Substitutions in an antibody against N(4)-acetylcytidine amidohydrolase

The target is the N(4)-acetylcytidine amidohydrolase of Gallibacterium, and the binder is an antibody Fv.

Target sequence: MKEITFYQCFRENILNGSKTITIRDDSEKDFKIGSIIDVFTFEQHQWFAKIKILAVTPIQFSQLTEMHAQQENMTLTELKQVIRQIYPNVEQLFVIHYQLVSTDGVNER

Starting antibody: VH: QVQLVQSGAEVKKPGSSVKVSCKASGYTFTKSTISWVRQAPGQGLEWIGGIDPRNGKTNYNAKFQGRVTITVDKSTTTAYMELSSLRSEDTAVYFCARGPPHRPHGPLFVWGQGTTVTVSS VL: DIQMTQSPSSLSASVGDRVTITCKASQSIDNSLAWYQQKPGKAPKFLIYAWLNDNSGVPDRFSGSGSGTDFTLTISSLQPEDFATYFCQQSYSSPATFGQGTKLEIK

The predicted pose of the binder on its target:
């Protein structure tokens, strides 16, 4: 896995550090721990950051907690709704922990 | 830049088939769905179906089930929609559009320019 | 199929007006609703998806609200380039379905 995308609405929270995990299905579980990958918006595929992958941990949808929601910068109700909108029938998920490495300061300046 | 470029206009006779292409660029083709939507003259939008390019799984509006086939070619990053047994009511502009992964009936973030299909009676 | 009903079917307004377009779903779709703008002879353009509140590709005068069955698109200060037909779309269940459209004419 060489890149990852996020919806535009999550960009600010990734850049300011309030969103420190992403929750994905099986198709995006194969990020190598320690790798630095490029981050793009989903809608327009615009690069905005590099992140370092810290961990990839399996989780069932039924096991999502308030701590996951806090790390996603949303309520648990909101988190479950967003996940079901993206992955409507998926129980087996993966929590990807990441660290912001660099940003596209050009677009913000 | 994400872009969907469709094949040109088609004029068809009733009972024939049409196959419209949609060339995608500017993103990882297998990490989005492609939907097809049509709009008859002066009418609203009608979702035909969608496909997940990763696995080729399709989801069709039951109205078109049995007459429509949606496919992808990953090597050319191109989606196709084939509509058979054409009738005059199938005269419309046909759009492809890029949606979220894993939800072929999802919101449609980027649209092709449209392909006019005219079925002469 | 989930039926989407837009109101009004058409309206005329002046530059600078606040405009509100309503979309009702025949059953709860949570907040799985998108809005599109379509100008004559052009493809629809994505505006808003209800759970994606911060969409920087769209002018700030466009905002969406609602959940469940009742949804609203608001244009806070109408501009000449906003002349278009607006569609809502539910993405909650297959098949995706659209409202019949609202034609906005600028006077």
């Amino acid at each position: 896995m060489k890149e990852i995308t996020f919806y535009q609405c999550f960009r600010e929270n990734i850049l300011n550090g309030s969103k420190t995990i992403t929750i994905r299905d099986d198709s995006e579980k194969d990020f190598k721990i320690g790798s630095i990958i490029d981050v793009f918006t989903f809608e327009q595929h615009q690069w905005f950051a590099k992140i370092k992958i810290l961990a990839v941990t399996p989780i069932q949808f039924s096991q999502l907690t308030e701590m996951h929601a806090q790390q996603e910068n949303m309520t648990l109700t909101e988190l479950k709704q967003v996940i079901r909108q993206i992955y409507p029938n998926v129980e087996q998920l993966f929590v990807i922990h990441y660290q912001l490495v660099s940003t596209d300061g050009v677009n913000e300046r | 830049q994400v872009q969907l470029v469709q094949s040109g206009a088609e004029v068809k006779k009733p009972g024939s088939s049409v196959k419209v292409s949609c060339k995608a660029s500017g993103y990882t083709f297998t990490k989005s769905t492609i939907s097809w939507v049509r709009q008859a003259p002066g009418q609203g939008l009608e979702w035909i179906g969608g496909i997940d390019p990763r696995n080729g799984k399709t989801n069709y509006n039951a109205k078109f089930q049995g007459r429509v086939t949606i496919t992808v070619d990953k090597s050319t990053t191109t989606a196709y929609m084939e509509l058979s047994s054409l009738r005059s009511e199938d005269t419309a502009v046909y759009f492809c559009a890029r949606g979220p992964p894993h939800r072929p009936h999802g919101p449609l973030f980027v649209w092709g320019q449209g392909t006019t299909v005219t079925v002469s009676s | 199929d989930i039926q989407m009903t837009q109101s009004p079917s058409s309206l005329s307004a002046s530059v600078g007006d606040r405009v509100t377009i309503t979309c009702k779903a025949s059953q709860s779709i949570d907040n799985s609703l998108a809005w599109y703008q379509q100008k004559p002879g052009k493809a629809p353009k994505f505006l808003i998806y209800a759970w994606l509140n911060d969409n920087s590709g769209v002018p700030d005068r466009f905002s969406g609200s609602g959940s469940g069955t009742d949804f609203t698109l608001t244009i806070s200060s109408l501009q000449p380039e906003d002349f278009a037909t607006y569609f809502c779309q539910q993405s909650y269940s297959s098949p995706a379905t659209f409202g019949q459209g609202t034609k906005l004419e600028i006077k």

The site on the target combines helical residues (Gln8 to Phe10, Gln81, Val82 and Arg84 to Ile86) with loop residues, notably Tyr7, Asp25 to Glu28, Phe42 to His45, Tyr87 and Pro88. Numbering is sequential along each chain and follows no antibody convention. All structures and outcomes here come from computation, not from measurement. Each mutant is built on and compared with the reference, the best design so far.

1. Heavy-chain Gly99→Val + Pro100→Val + His102→Val ranks far worse than the starting antibody. In this CDR-H3 loop, Gly99 and Pro100 only graze the target, while His102 hydrogen-bonds to target Asp25 and rests against Tyr87. The mutant has no reliable modelled pose. Branched valines may distort the loop, but their effects cannot be separated.

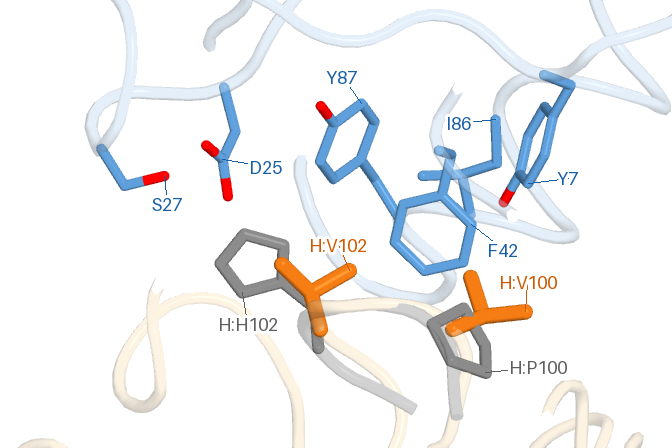
Heavy-chain His102→Val and Pro100→Val, with old side chains in gray, new ones in orange, and target residues including Tyr7, Asp25, Phe42 and Tyr87 in blue. Each close-up shows one of several predicted models, with close polar atoms joined by dashes; some don't hold up in repeat predictions, and the text doesn't count them.

2. Heavy-chain Ser32→Phe + Pro101→Leu + His102→Tyr is predicted to be very damaging. Originally, Pro101 lies against target Phe42, which Ser32 brushes, and His102 bonds to target Asp25. All the replacements are larger, so crowding is plausible, although the mutant cannot be placed well enough to tell.

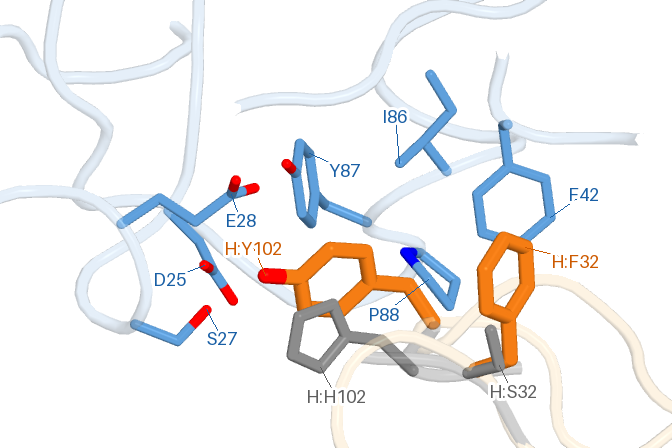
Heavy-chain His102→Tyr and Ser32→Phe, overlaid on the reference pose near target Asp25, Phe42 and Tyr87.

3. Light-chain Trp51→His + Leu52→Met + Asp54→Phe underperforms in silico. In CDR-L2, Trp51 spans target Tyr7, Phe10, Val82, Gln85 and Ile86, whereas histidine reaches only Gln85 and lacks the hydrogen bond to it. Met52 keeps target Tyr7 but loses Cys9, and Phe54 touches Cys9 as the aspartate did. Poorer coverage of this largely nonpolar patch is a likely cost.

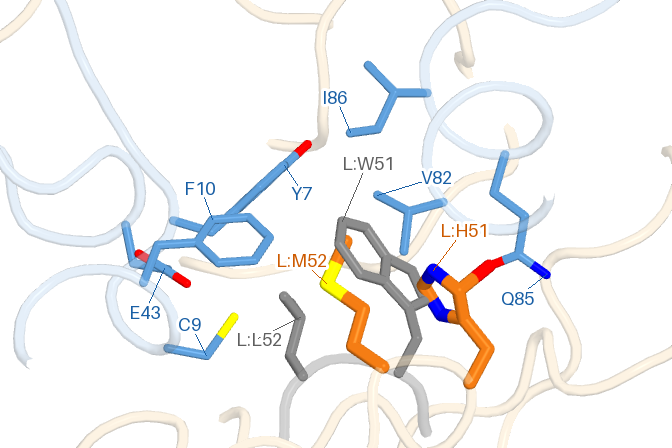
Light-chain Trp51→His and Leu52→Met beside target Tyr7, Cys9, Phe10, Val82, Gln85 and Ile86.

4. Heavy-chain Tyr27→Gln + Gly99→Tyr + light-chain Leu52→Thr is predicted to diminish binding sharply. The substitutions remove a ring lying against target His45, add bulk beside target Phe42, and shorten a side chain touching target Tyr7 and Cys9. No dependable pose emerges to show which matters.

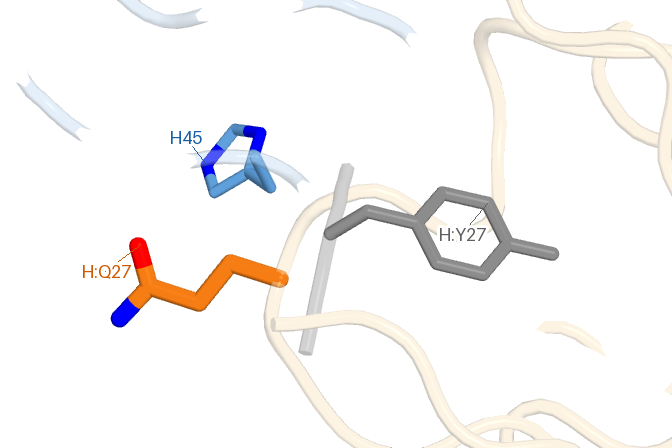
Heavy-chain Tyr27→Gln, overlaid on the reference pose beside target His45.

5. Heavy-chain His102→Leu + light-chain Trp51→Phe + Leu52→Phe ranks better and becomes the reference. Leu102 gives up the hydrogen bond to target Asp25 but stays against Tyr87. Phe51 covers a narrower patch than tryptophan, at target Gln81, Val82 and Gln85, while Phe52 keeps target Tyr7 and Cys9 and also reaches Ile86. Target Gln85 loses hydrogen bonds from light-chain positions 31 and 51, but gains one from heavy-chain Arg103, along with packing from light-chain Tyr49. The adjacent phenyl rings may share the surface more effectively, though no substitution can be credited alone.

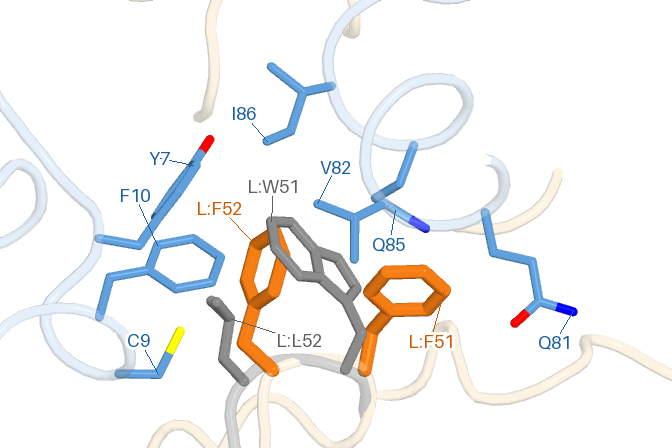
Light-chain Trp51→Phe and Leu52→Phe with target Tyr7, Cys9, Gln81, Val82, Gln85 and Ile86.

6. Light-chain Phe51→Leu, on its own, is predicted to be harmful. Leucine retains target Gln85 but not Gln81 or Val82. Light-chain Tyr49 also stops packing against Gln85, and heavy-chain Arg54 loses its hydrogen bond to target Ser27. Hydrophobicity alone seems insufficient here, perhaps because a flat ring covers more of the helix.

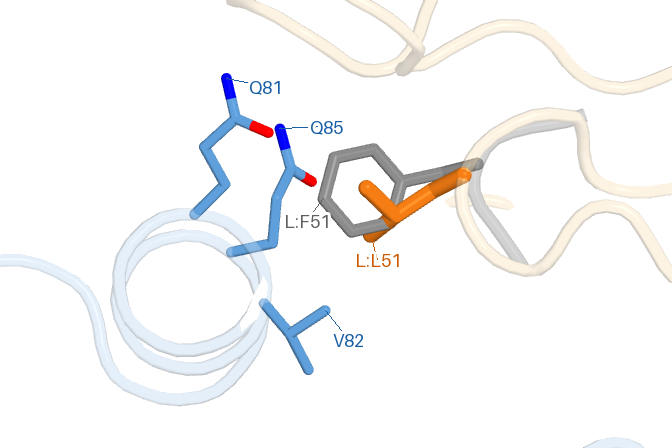
Light-chain Phe51→Leu beside target Gln81, Val82 and Gln85.

7. Heavy-chain Leu102→His + light-chain Phe51→Trp + Phe52→Met ranks worse. His102 recovers its bond to target Asp25, and Trp51 its broad packing and its bond to target Gln85. However, Met52 misses target Ile86, heavy-chain Arg103 and light-chain Tyr49 lose bonds to the Gln85 side chain, and light-chain Asp54 approaches the like-charged target Glu12. Contacts restored in one place can apparently be outweighed elsewhere.

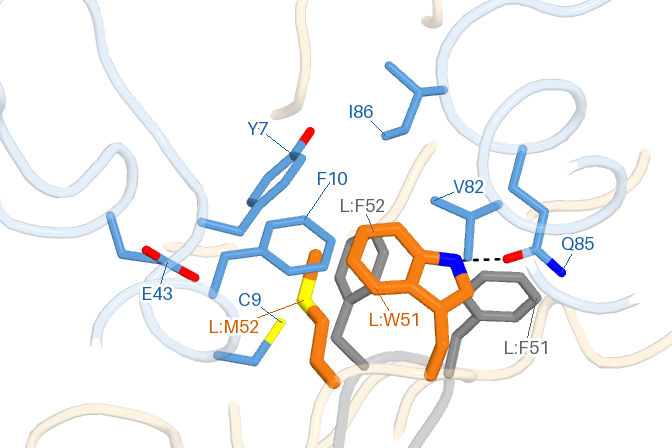
Light-chain Phe51→Trp and Phe52→Met with target Tyr7, Cys9, Phe10, Val82, Gln85 and Ile86.

8. Heavy-chain Thr33→Gly + Gly56→Asp + light-chain Ser91→Gly is predicted to be helpful, and all three substitutions pass into the reference. Ser91 only skims target Gln85, and otherwise these positions make no lasting contact before or after. Some starting contacts return: heavy-chain Tyr27 meets target His45, heavy-chain Thr28 bonds to target Glu3, and light-chain Ser56 bonds to target Gln8. Meanwhile, heavy-chain Pro101 and Arg103 leave target Phe42 and Pro88, respectively. The benefit is presumably indirect, perhaps through loop shape.

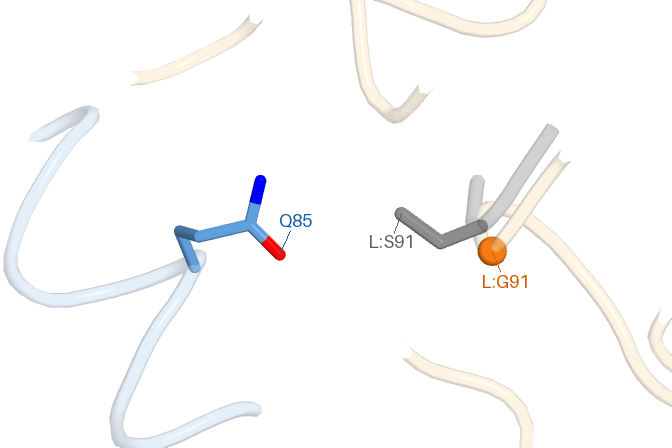
Light-chain Ser91→Gly near target Gln85.

9. Heavy-chain Pro100→Glu + Leu102→His + Phe109→Tyr underperforms the new reference in silico. Glu100 adds a hydrogen bond to target Tyr7, and His102 bonds to target Asp25. Tyr109 preserves the ring's packing but loses a backbone hydrogen bond to target Gln44. Heavy-chain Arg103 also releases the backbone of target Gln85, and heavy-chain Arg98 no longer leans on target Phe42. The new polar contacts may come at the expense of how CDR-H3 is seated.

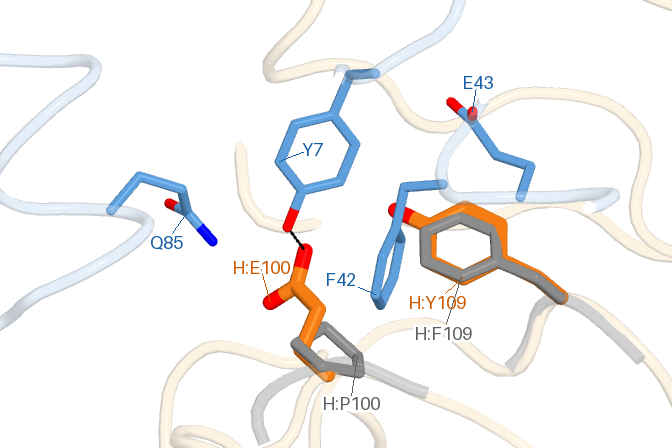
Heavy-chain Phe109→Tyr and Pro100→Glu with target Tyr7, Phe42, Glu43 and Gln85.

10. Heavy-chain Gly26→Ala + Arg103→Pro + light-chain Phe51→Tyr ranks far worse. Gly26 has only marginal contact with target His45, but both Arg103 and Phe51 engage target Gln85. Proline cannot supply arginine's hydrogen bonds, and tyrosine adds a hydroxyl to a packed ring. Either could contribute, but the mutant's pose is too uncertain to say.

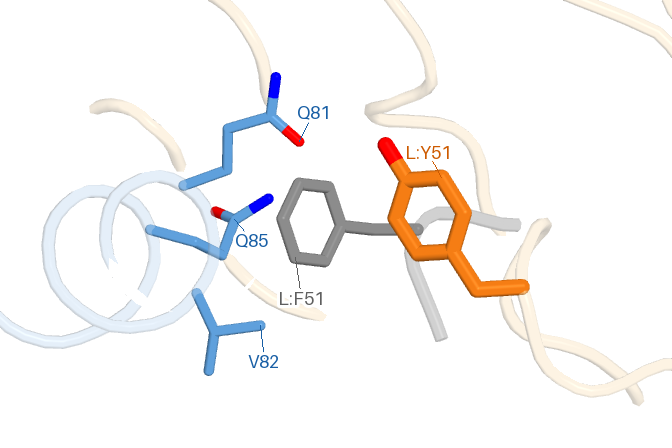
Light-chain Phe51→Tyr, overlaid on the reference pose with target Gln81, Val82 and Gln85.

11. Heavy-chain Arg103→Leu + light-chain Asn53→Tyr + Asp54→Ser is predicted to be very harmful. Leu103 touches target Gln85 and Pro88 without arginine's hydrogen bonds. Tyr53 scarcely reaches the target, and Ser54 gives up packing against target Cys9. Light-chain Tyr49 also leaves Gln85, and the salt bridge from heavy-chain Arg54 to target Asp25 breaks. Although light-chain Asn31 gains a bond to Gln85, a weakened polar network is a reasonable explanation.

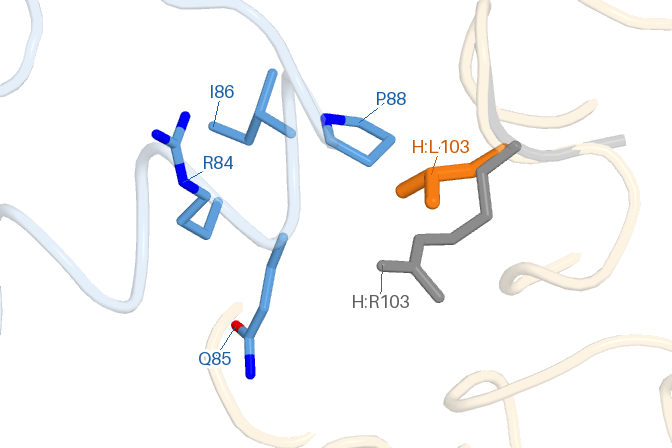
Heavy-chain Arg103→Leu beside target Arg84, Gln85, Ile86 and Pro88.

12. Light-chain Phe51→Leu + Asp54→Ser + Gly91→Ser greatly underperforms in silico. Leu51 loses target Val82, Ser54 merely brushes target Cys9, and Ser91 makes no stable contact. As in mutant 6, light-chain Tyr49 stops packing against target Gln85. The penalty exceeds that of leucine alone, suggesting a further cost from one or both serines, although the reference has changed since then.

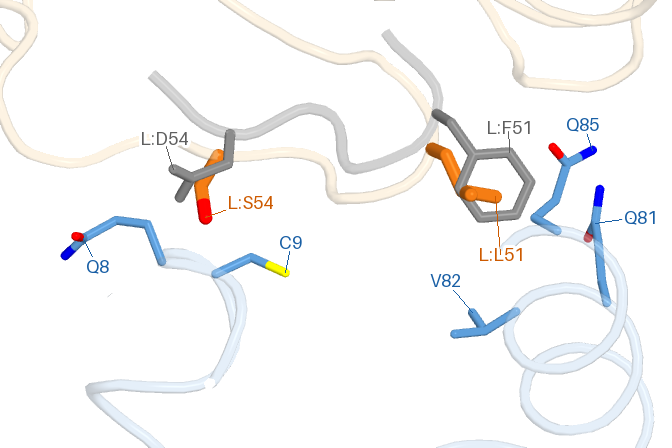
Light-chain Phe51→Leu and Asp54→Ser with target Gln8, Cys9, Gln81, Val82 and Gln85.

13. Heavy-chain Arg103→His + light-chain Tyr49→Phe + Phe51→Thr is predicted to diminish binding greatly. His103 abandons target Gln85 for Asp25, Pro88 and Val90. Phe49 lacks the hydroxyl that bonded to Gln85, and Thr51 exchanges helix packing for hydrogen bonds to that residue. The antibody shifts, taking heavy-chain Val2 and Tyr27 off target His45, which suggests that the group around Gln85 helps set its orientation.

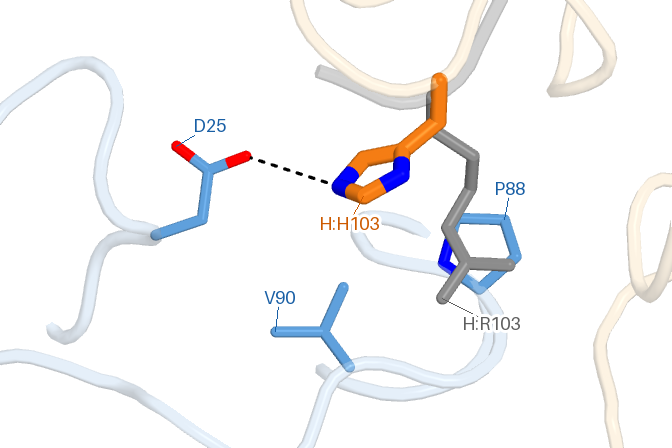
Heavy-chain Arg103→His near target Asp25, Pro88 and Val90, with the reference antibody overlaid on the mutant's pose.

14. Heavy-chain Phe109→Thr ranks far worse. The phenyl ring nestles against target Tyr7, Phe42 and Glu43, and with threonine no convincing pose remains. A small polar side chain probably cannot fill this aromatic niche, and here the effect belongs to a single substitution.

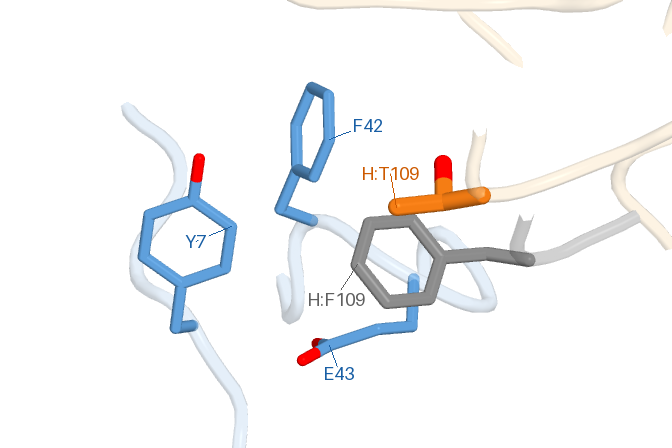
Heavy-chain Phe109→Thr beside target Tyr7, Phe42 and Glu43.

15. Heavy-chain Asp52→Asn is predicted to boost binding and is kept. The substitution removes a negative charge from CDR-H2, at a position with no persistent target contact in either form. Heavy-chain Arg54 loses its salt bridge to target Asp25 and its hydrogen bond to Ser27, and heavy-chain Arg98 loses packing against target Phe42. These contacts do not explain the gain.

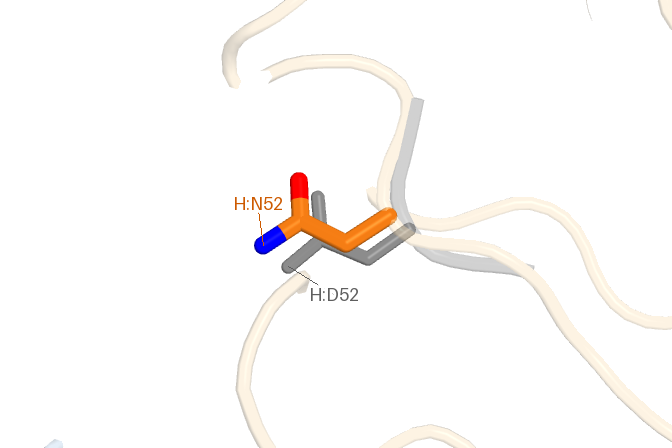
Heavy-chain Asp52→Asn, with no target residue near enough to be drawn.

Mutant 15 is the best design overall, ranking far better than the start with a confidently predicted interface. It carries heavy-chain Thr33→Gly + Asp52→Asn + Gly56→Asp + His102→Leu and light-chain Trp51→Phe + Leu52→Phe + Ser91→Gly.

Final antibody: VH: QVQLVQSGAEVKKPGSSVKVSCKASGYTFTKSGISWVRQAPGQGLEWIGGINPRNDKTNYNAKFQGRVTITVDKSTTTAYMELSSLRSEDTAVYFCARGPPLRPHGPLFVWGQGTTVTVSS VL: DIQMTQSPSSLSASVGDRVTITCKASQSIDNSLAWYQQKPGKAPKFLIYAFFNDNSGVPDRFSGSGSGTDFTLTISSLQPEDFATYFCQQGYSSPATFGQGTKLEIK

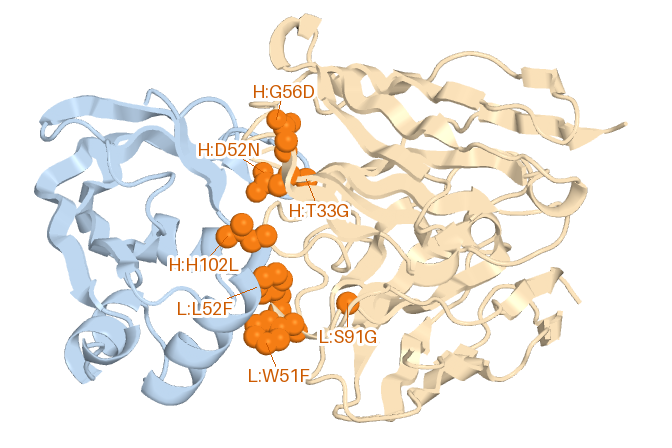
The final complex, with the target in pale blue, the antibody in pale orange, and side chains that differ from the start as orange spheres.

Against this target, the predictions favor aromatic packing beside a polar network. The clearest cases, each tested alone, are heavy-chain Phe109 against target Tyr7, Phe42 and Glu43, and light-chain Phe51 against target Gln81, Val82 and Gln85. Combined substitutions give less direct support to hydrogen bonding from heavy-chain Arg103 and light-chain Tyr49 to target Gln85. The same holds for nonpolar packing by light-chain Phe52 at target Tyr7 and Cys9, and by heavy-chain Leu102 at target Tyr87. Heavy-chain Arg98 holds the backbone of target Phe42 and Glu43, although no mutant tests it.

The predictions disfavor shrinking the phenylalanines at heavy-chain 109 and light-chain 51. More tentatively, they argue against replacing heavy-chain Arg103 or light-chain Asp54, or the glycine and prolines at heavy-chain 99 to 101. They do not reliably reward added hydrogen bonds, but they can favor changes just outside the interface, such as a neutral asparagine at heavy-chain 52.